# A nanobody against an AadA domain protein, one replacement at a time

A serine in a loop between helices stood out at this binding site, offering both its hydroxyl and its backbone for hydrogen bonds. It belonged to the target, an adenylyltransferase AadA C-terminal domain-containing protein from Morganella, and the binder was a nanobody (VHH) of 119 residues. Nothing here was measured: the structures were predicted, and every binding outcome was inferred from them.

Target sequence: MPLLNGDAAVIFDAVPQTDLKRAFSATLAQWNTPEDWENDECNIILALSRIAYTLTTWHIASKADAAAWLAESISDPQLQQLLQAAKHSYLTGESFPVSDKQAISCCILSLRALCDEKLS

Starting nanobody: EVQLVESGGGLVQPGRSLTLSCAASGFTLSFFIMGWYRQAPGKQRELVAAIDSGTTDYADSVKGRFTISRDNAKNSIYLQMNSLRPEDTALYYCARLYKVGGRYKAGVWGQGTQVTVSS

Predicted starting complex, target first:
Amino acid sequence: MPLLNGDAAVIFDAVPQTDLKRAFSATLAQWNTPEDWENDECNIILALSRIAYTLTTWHIASKADAAAWLAESISDPQLQQLLQAAKHSYLTGESFPVSDKQAISCCILSLRALCDEKLS
Amino acid sequence: EVQLVESGGGLVQPGRSLTLSCAASGFTLSFFIMGWYRQAPGKQRELVAAIDSGTTDYADSVKGRFTISRDNAKNSIYLQMNSLRPEDTALYYCARLYKVGGRYKAGVWGQGTQVTVSS
């Protein structure tokens, strides 16, 4: 007899860490080269921030809160600046600056590496 | 493989100096907040020093005597310990840090290097 209300909620208390890690691995696999983030840099930086936050803390945060946490938790000034710019762009709707393509690629690949480390 | 390897510990006389080194591998050290902890016999592990991009932070007991520094080209951090005292005797650990609620938390630990300050 299927119980579709409270019992269904009890059955789905928490997603196992292995399932979540597998889903994150599949998501991360999309972002390997600059062609993968062209015209989507801010969204990908914010998505990576949320993935890094969850893999580090095992909690969920908004895009803005995850980016702020990551900017606070890392030491590299250029990366901090890009994370803060992504948060600002998300909160205000202002354009994300994309003129420094090398810095953006470094940021995305660095965040990918952090996430990959947590997944291994 | 992410690793932190400490070196430079040893036996020194009170009042002397010692430099600890920590080499990081498997990640870019400059990307992260790094720190030194120590654990004296029978005591809890305590933060000694932390280094962020332009900011350093020290335990009160070592301010003015210890200096944390970073060399990004060597993927390493250092702890210069001057005016050593017997109470500085401890196992010293390198750590990669992050913040939770504004407080440091260690996510990666080294194996430690022993510092013994004795006559």

Residues are numbered sequentially along each chain, without an antibody scheme, which makes that serine Ser75. In the starting model it met the binder's CDR1 and CDR2 loops and framework Arg70, while CDR3 reached the target's helices. Each design made one replacement in the running best, initially the starting nanobody.

## 1. Phe32Trp

The binder's Phe32, in CDR1, rested against target Leu114 and was replaced by tryptophan. Predicted binding was reduced. The variant could not be placed reliably on the target, so crowding by the larger ring was only a possible explanation.

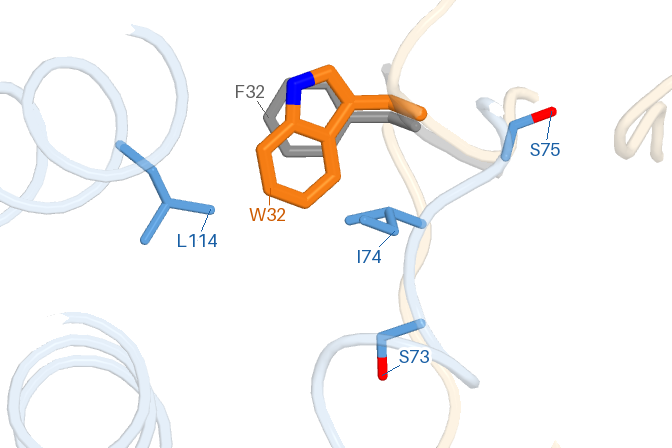
Phe32Trp is shown with the old side chain in gray, the new one in orange, and target Ser73, Ile74, Ser75 and Leu114 in blue. Throughout, dashed lines are the polar contacts of just the one model drawn; only those that persist from model to model count as bonds in the text.

## 2. Phe31Gln

Glutamine replaced the neighbouring Phe31, which touched target Ile74, Leu79 and Ser110 and shared a backbone hydrogen bond with Ser75. The modelled interaction got weaker, and no dependable binding orientation emerged. A polar amide may have been a poor match for this largely nonpolar patch.

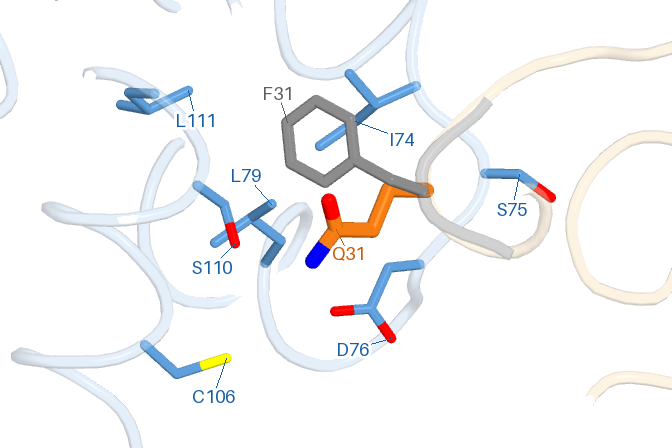
Phe31Gln is laid onto the earlier design's pose, near target Ile74, Ser75, Leu79 and Ser110.

## 3. Phe31Leu

The same ring, lying against target Ile74, Leu79 and Ser110, was next exchanged for leucine. The modelled interface improved, and Leu31 entered the running best. It kept the backbone bond to Ser75 and touched target Asp76 in place of the former partners. A smaller hydrophobic side chain perhaps let the two loops settle together more easily.

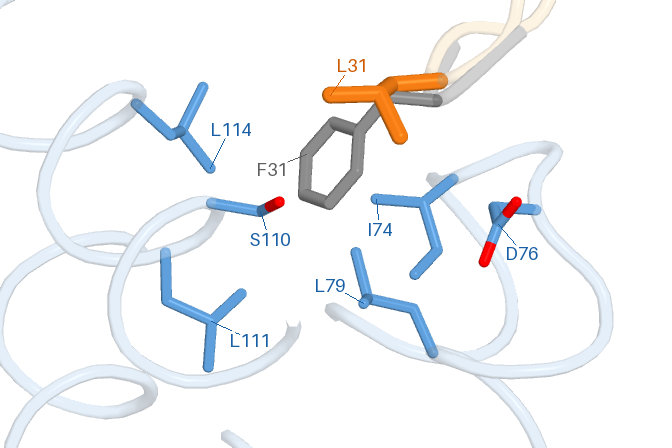
Phe31Leu appears among target Ile74, Asp76, Leu79 and Ser110.

## 4. Gly107Asp

Gly107, in the binder's CDR3, had no consistent contact with the target and became aspartate. Predicted binding was improved, so the replacement was carried forward. The new carboxylate formed a salt bridge with target Lys118, an attraction that apparently outweighed repulsion from the nearby target Glu117.

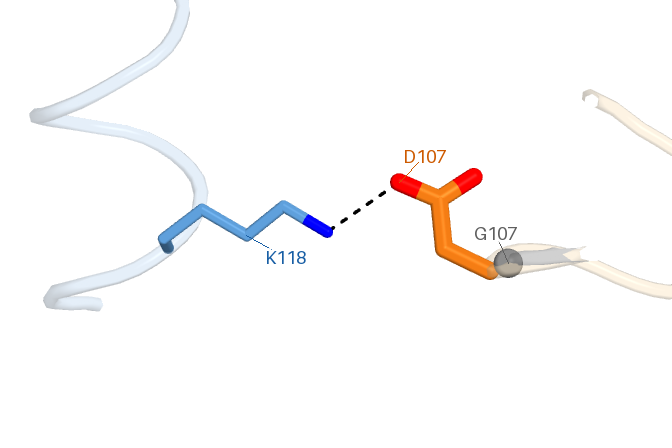
Gly107Asp is drawn beside target Lys118.

## 5. Phe32Trp

With Leu31 and Asp107 in place, the binder's Phe32 still leaned on target Leu114, and tryptophan was tried again. The modelled interface deteriorated sharply. Trp32 also reached Leu114, so the contacts alone did not explain the loss, although the bulkier indole may have fitted less comfortably.

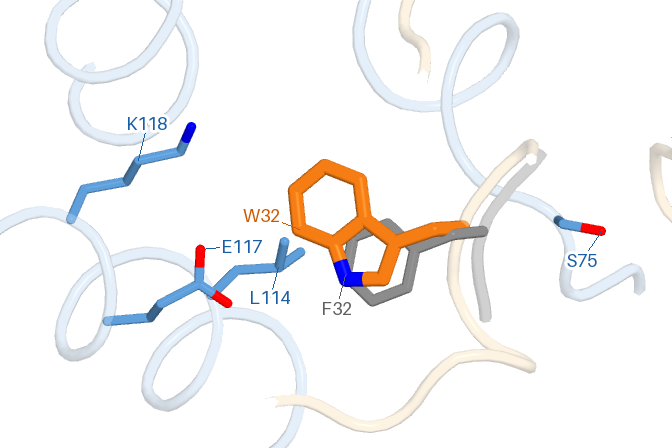
Phe32Trp is seen with target Ser75, Leu114, Glu117 and Lys118.

## 6. Phe27Lys

Lysine took the place of CDR1 Phe27, which only grazed target Glu117. Predicted binding was greatly reduced.

Lys27 found no lasting partner. Elsewhere, binder Thr28 gained a hydrogen bond to Glu117, and the backbone of binder Gly102 gained one to target Glu72. The binder's Arg70 lost its bond to Ser75, and its Asp107 no longer lay close to Glu117. Such scattered changes suggested that the phenylalanine had supported the shape of CDR1, and with it the seating of the nanobody.

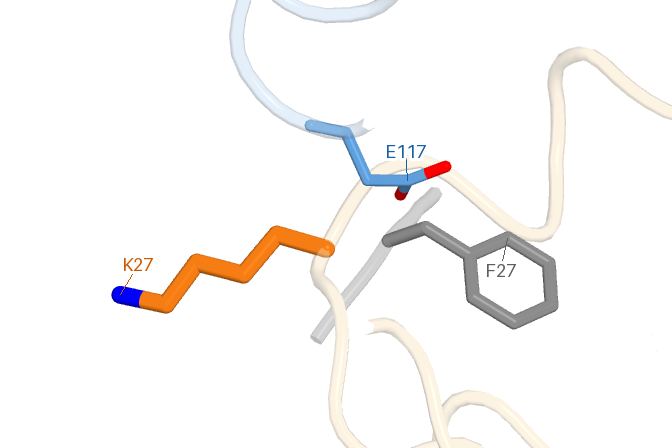
Phe27Lys is shown near target Glu117.

## 7. Lys99Leu

In CDR3, Lys99 lay against target Glu72 and hydrogen-bonded through its backbone to target Trp69 and Ser73. When it became leucine, the modelled interaction got much weaker. All those contacts survived, so a plausible cause was the loss of positive charge beside the acidic Glu72.

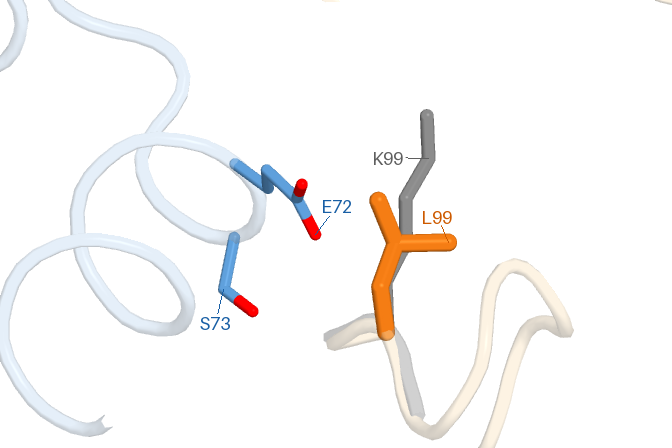
Lys99Leu is drawn with target Glu72 and Ser73.

## 8. Val100Phe

The next CDR3 residue, Val100, made no persistent contact with the target and was replaced by phenylalanine. The modelled interaction got stronger, and Phe100 joined Leu31 and Asp107 in the running best. Its ring settled against target Tyr53, Thr57 and His59, probably covering a surface that valine was too short to reach.

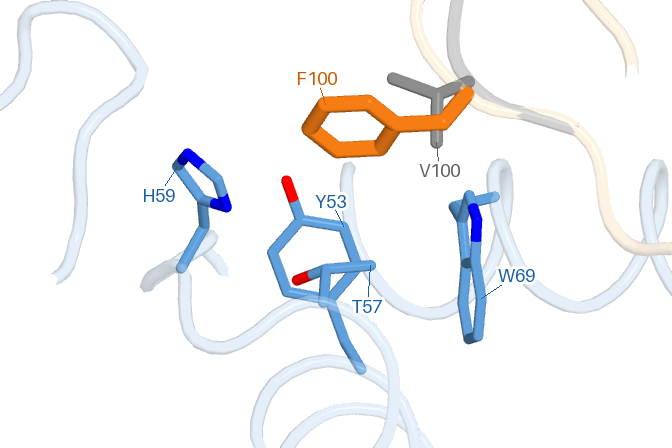
Val100Phe appears with target Tyr53, Thr57, His59 and Trp69.

## 9. Leu31His

Histidine replaced the binder's Leu31, which touched target Asp76 and made the backbone bond to Ser75. The modelled interface deteriorated. His31 kept both interactions and even reached target Leu79, but a polar, rigid ring may have suited the space less well than leucine did.

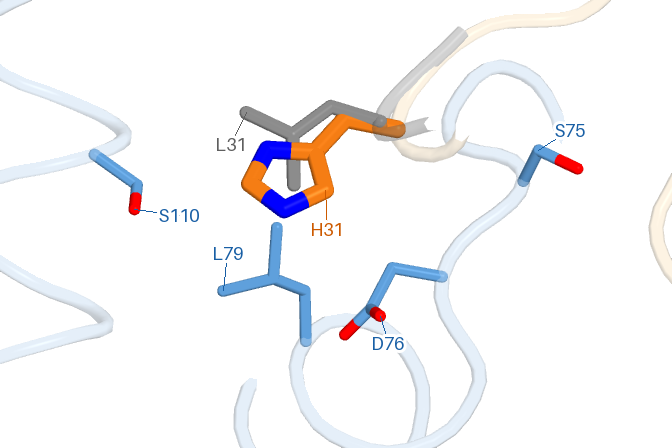
Leu31His is shown among target Ser75, Asp76, Leu79 and Ser110.

## 10. Lys99Tyr

The binder's Lys99, alongside target Glu72, was changed to tyrosine. Predicted binding was reduced. Tyr99 preserved that contact and the backbone bonds to target Trp69 and Ser73, suggesting that aromatic surface did not make up for the missing charge.

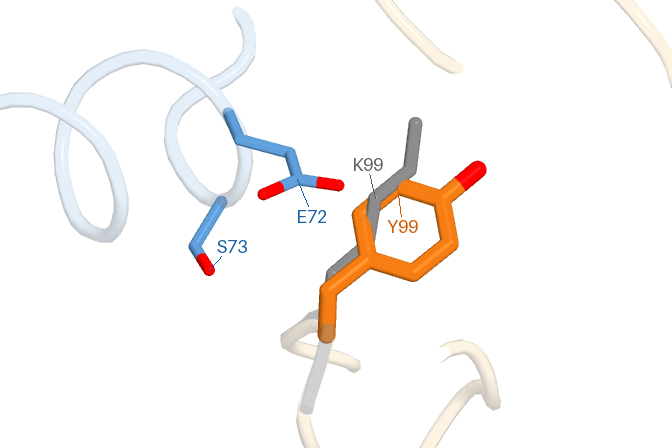
Lys99Tyr is seen beside target Glu72 and Ser73.

## 11. Phe100Ser

This design put serine in place of binder Phe100, whose ring covered target Tyr53, Thr57 and His59. The modelled interaction weakened. Like valine before it, serine held no stable contact with the target, supporting the idea that this position benefited from reach and a broad packing surface.

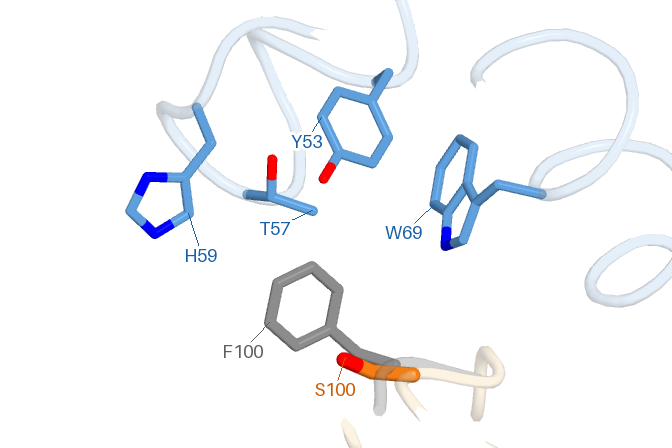
Phe100Ser is drawn with target Tyr53, Thr57, His59 and Trp69.

## 12. Lys99Gln

Glutamine was substituted for binder Lys99, the residue lying against target Glu72. The modelled interface deteriorated, although that contact and the backbone bonds remained. Glutamine is long and polar but neutral, so polarity alone seemed insufficient here.

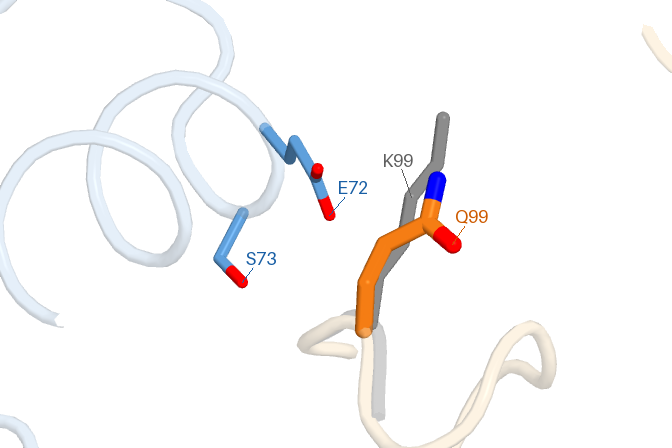
Lys99Gln appears next to target Glu72 and Ser73.

## 13. Asp52Asn

In the running best, CDR2 Asp52 formed a hydrogen bond with target Ser75. Replacing it with asparagine left predicted binding essentially unchanged, and aspartate stayed. Asn52 kept the bond, while binder Ser53 lost its packing against target Ser75 and Pro77. The negative charge at position 52 appeared dispensable.

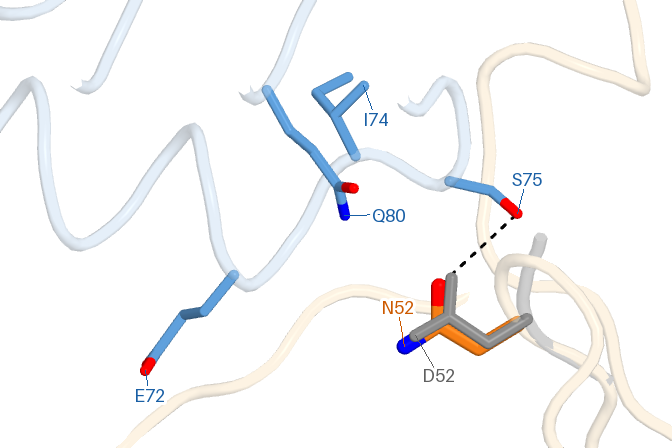
Asp52Asn is shown with target Glu72, Ile74, Ser75 and Gln80.

## 14. Asp52Arg

Arginine reversed the charge of binder Asp52, the hydrogen-bond partner of target Ser75. The modelled interaction was about as strong as before, and the replacement was not kept. Arg52 bonded instead to the target backbone at Glu72 and Ile74, which may have compensated for the interaction it gave up.

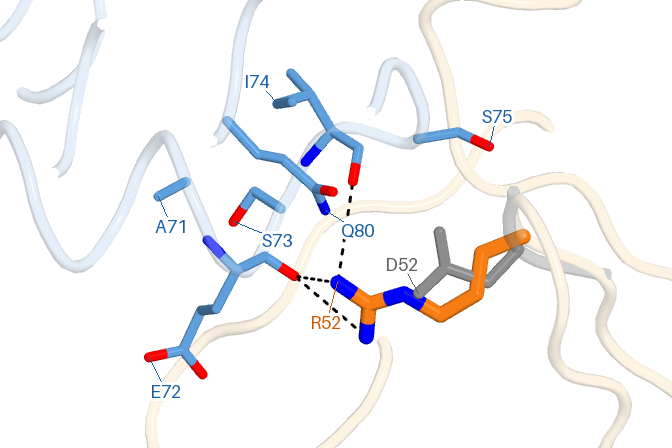
Asp52Arg is drawn near target Glu72, Ser73, Ile74 and Ser75.

## 15. Leu31Tyr

The binder's Leu31, in contact with target Asp76 and the Ser75 backbone, became tyrosine. Predicted binding fell steeply. Tyr31 retained those interactions, but binder Ser53 no longer rested on target Pro77. The large ring may have shifted the target loop relative to CDR2.

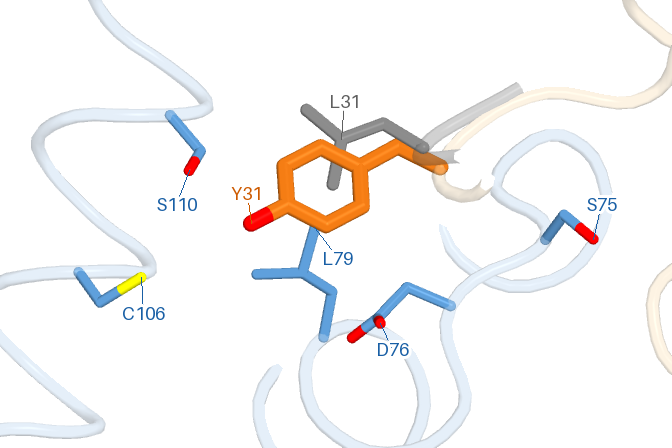
Leu31Tyr appears among target Ser75, Asp76, Leu79, Cys106 and Ser110.

## 16. Lys99Arg

Binder Lys99, with its side chain against target Glu72, was exchanged for arginine. Predicted binding held roughly level, and the running best kept lysine. Arg99 made the same contacts, as had leucine, tyrosine and glutamine. Since only arginine matched lysine, positive charge was the likeliest requirement, even though no salt bridge was seen.

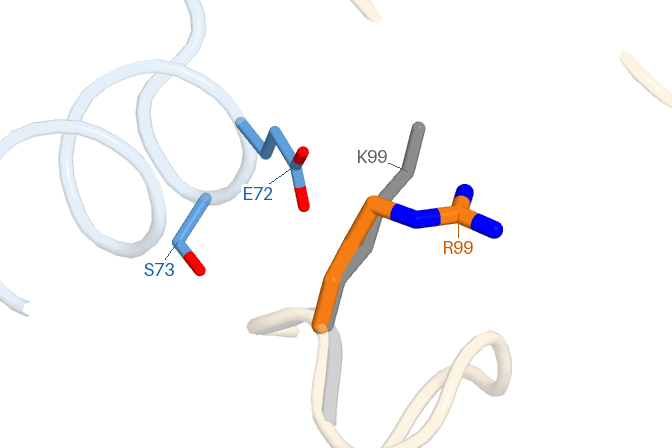
Lys99Arg is shown alongside target Glu72 and Ser73.

## 17. Arg96Tyr

At the start of CDR3, Arg96 formed a salt bridge with target Glu117 while sitting near the like-charged Lys118. With tyrosine in its place, the modelled interface deteriorated severely. No trustworthy arrangement of the complex was obtained, but tyrosine cannot form that salt bridge, which had probably helped to anchor the nanobody.

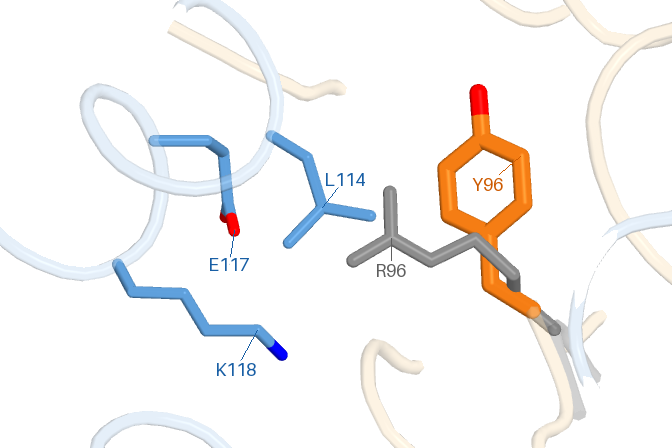
Arg96Tyr is drawn with target Leu114, Glu117 and Lys118.

## 18. Leu31Pro

Proline replaced binder Leu31, which lay against target Asp76 and bonded to the Ser75 backbone. The modelled interaction became far weaker. The backbone bond persisted, but the Asp76 contact disappeared, as did the hydrogen bond from binder Arg70 to Ser75. Proline restricts the backbone and may have distorted the fit of CDR1.

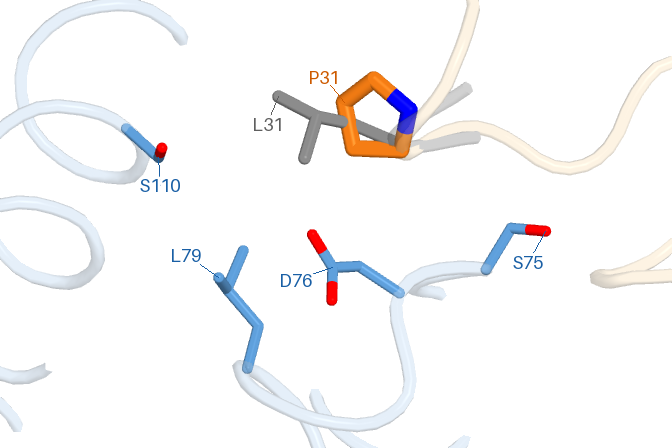
Leu31Pro is seen with target Ser75, Asp76, Leu79 and Ser110.

## 19. Phe32Leu

Leucine was tried in place of binder Phe32, the partner of target Leu114. Predicted binding was reduced. Leu32 still touched Leu114, but binder Asp52 lost its hydrogen bond to target Ser75. With both smaller and larger side chains faring worse, phenylalanine seemed the closest fit of those tried.

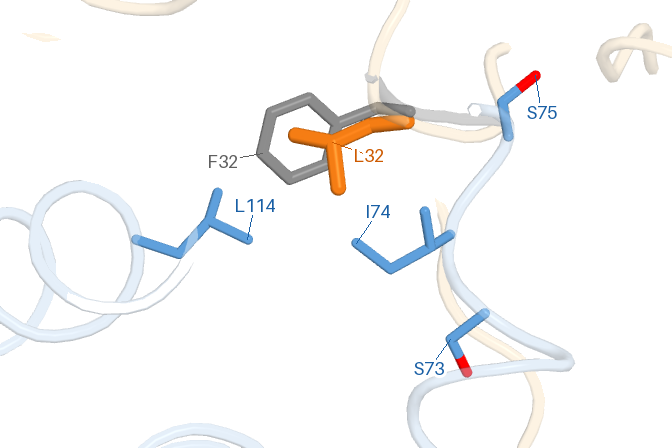
Phe32Leu appears with target Ser73, Ile74, Ser75 and Leu114.

## The overall best design

Design 8 ranked highest, combining Phe31Leu, Gly107Asp and Val100Phe. Its predicted binding was greatly improved over the start, and its interface was modelled with confidence.

Final sequence: EVQLVESGGGLVQPGRSLTLSCAASGFTLSLFIMGWYRQAPGKQRELVAAIDSGTTDYADSVKGRFTISRDNAKNSIYLQMNSLRPEDTALYYCARLYKFGGRYKADVWGQGTQVTVSS

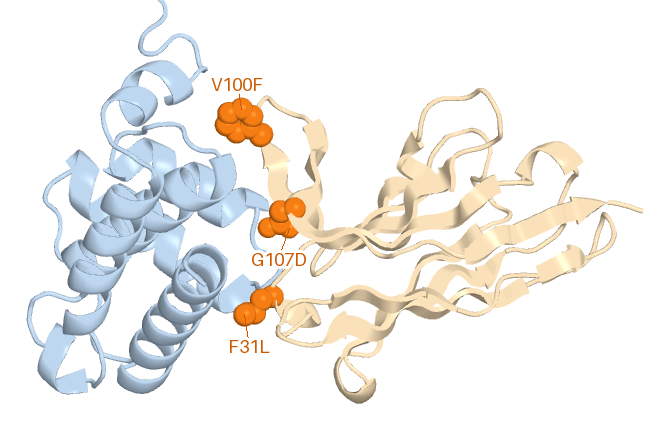
The whole final complex is shown with the target in pale blue, the binder in pale orange, and binder Leu31, Phe100 and Asp107 as orange spheres.

## What this target wants from a binder

Around target Ser75, the predictions favored a hydrogen-bond network involving the binder's backbone at position 31 and its Asp52, Ser53 and Arg70. Position 52 also tolerated asparagine or arginine. The binder's CDR1 was more selective, doing best with a medium-sized aliphatic leucine at 31 and a phenylalanine at 32 against target Leu114.

In CDR3, the predictions favored arginine at 96 opposite target Glu117, aspartate at 107 opposite Lys118, and lysine or arginine at 99 beside Glu72. At 100 they preferred an aromatic ring able to reach target Tyr53, Thr57 and His59. Binder Val2, Ile33 and Tyr98 also touched the target but, like Ser53 and Arg70, were never varied.

The replacements to avoid in the binder, by these models, were polar residues, aromatic rings or proline at 31, tryptophan or leucine at 32, tyrosine at 96, neutral residues at 99 and small ones at 100. Lysine at 27 was also strongly disfavored, a reminder that a residue with little direct contact can still matter to the modelled interface.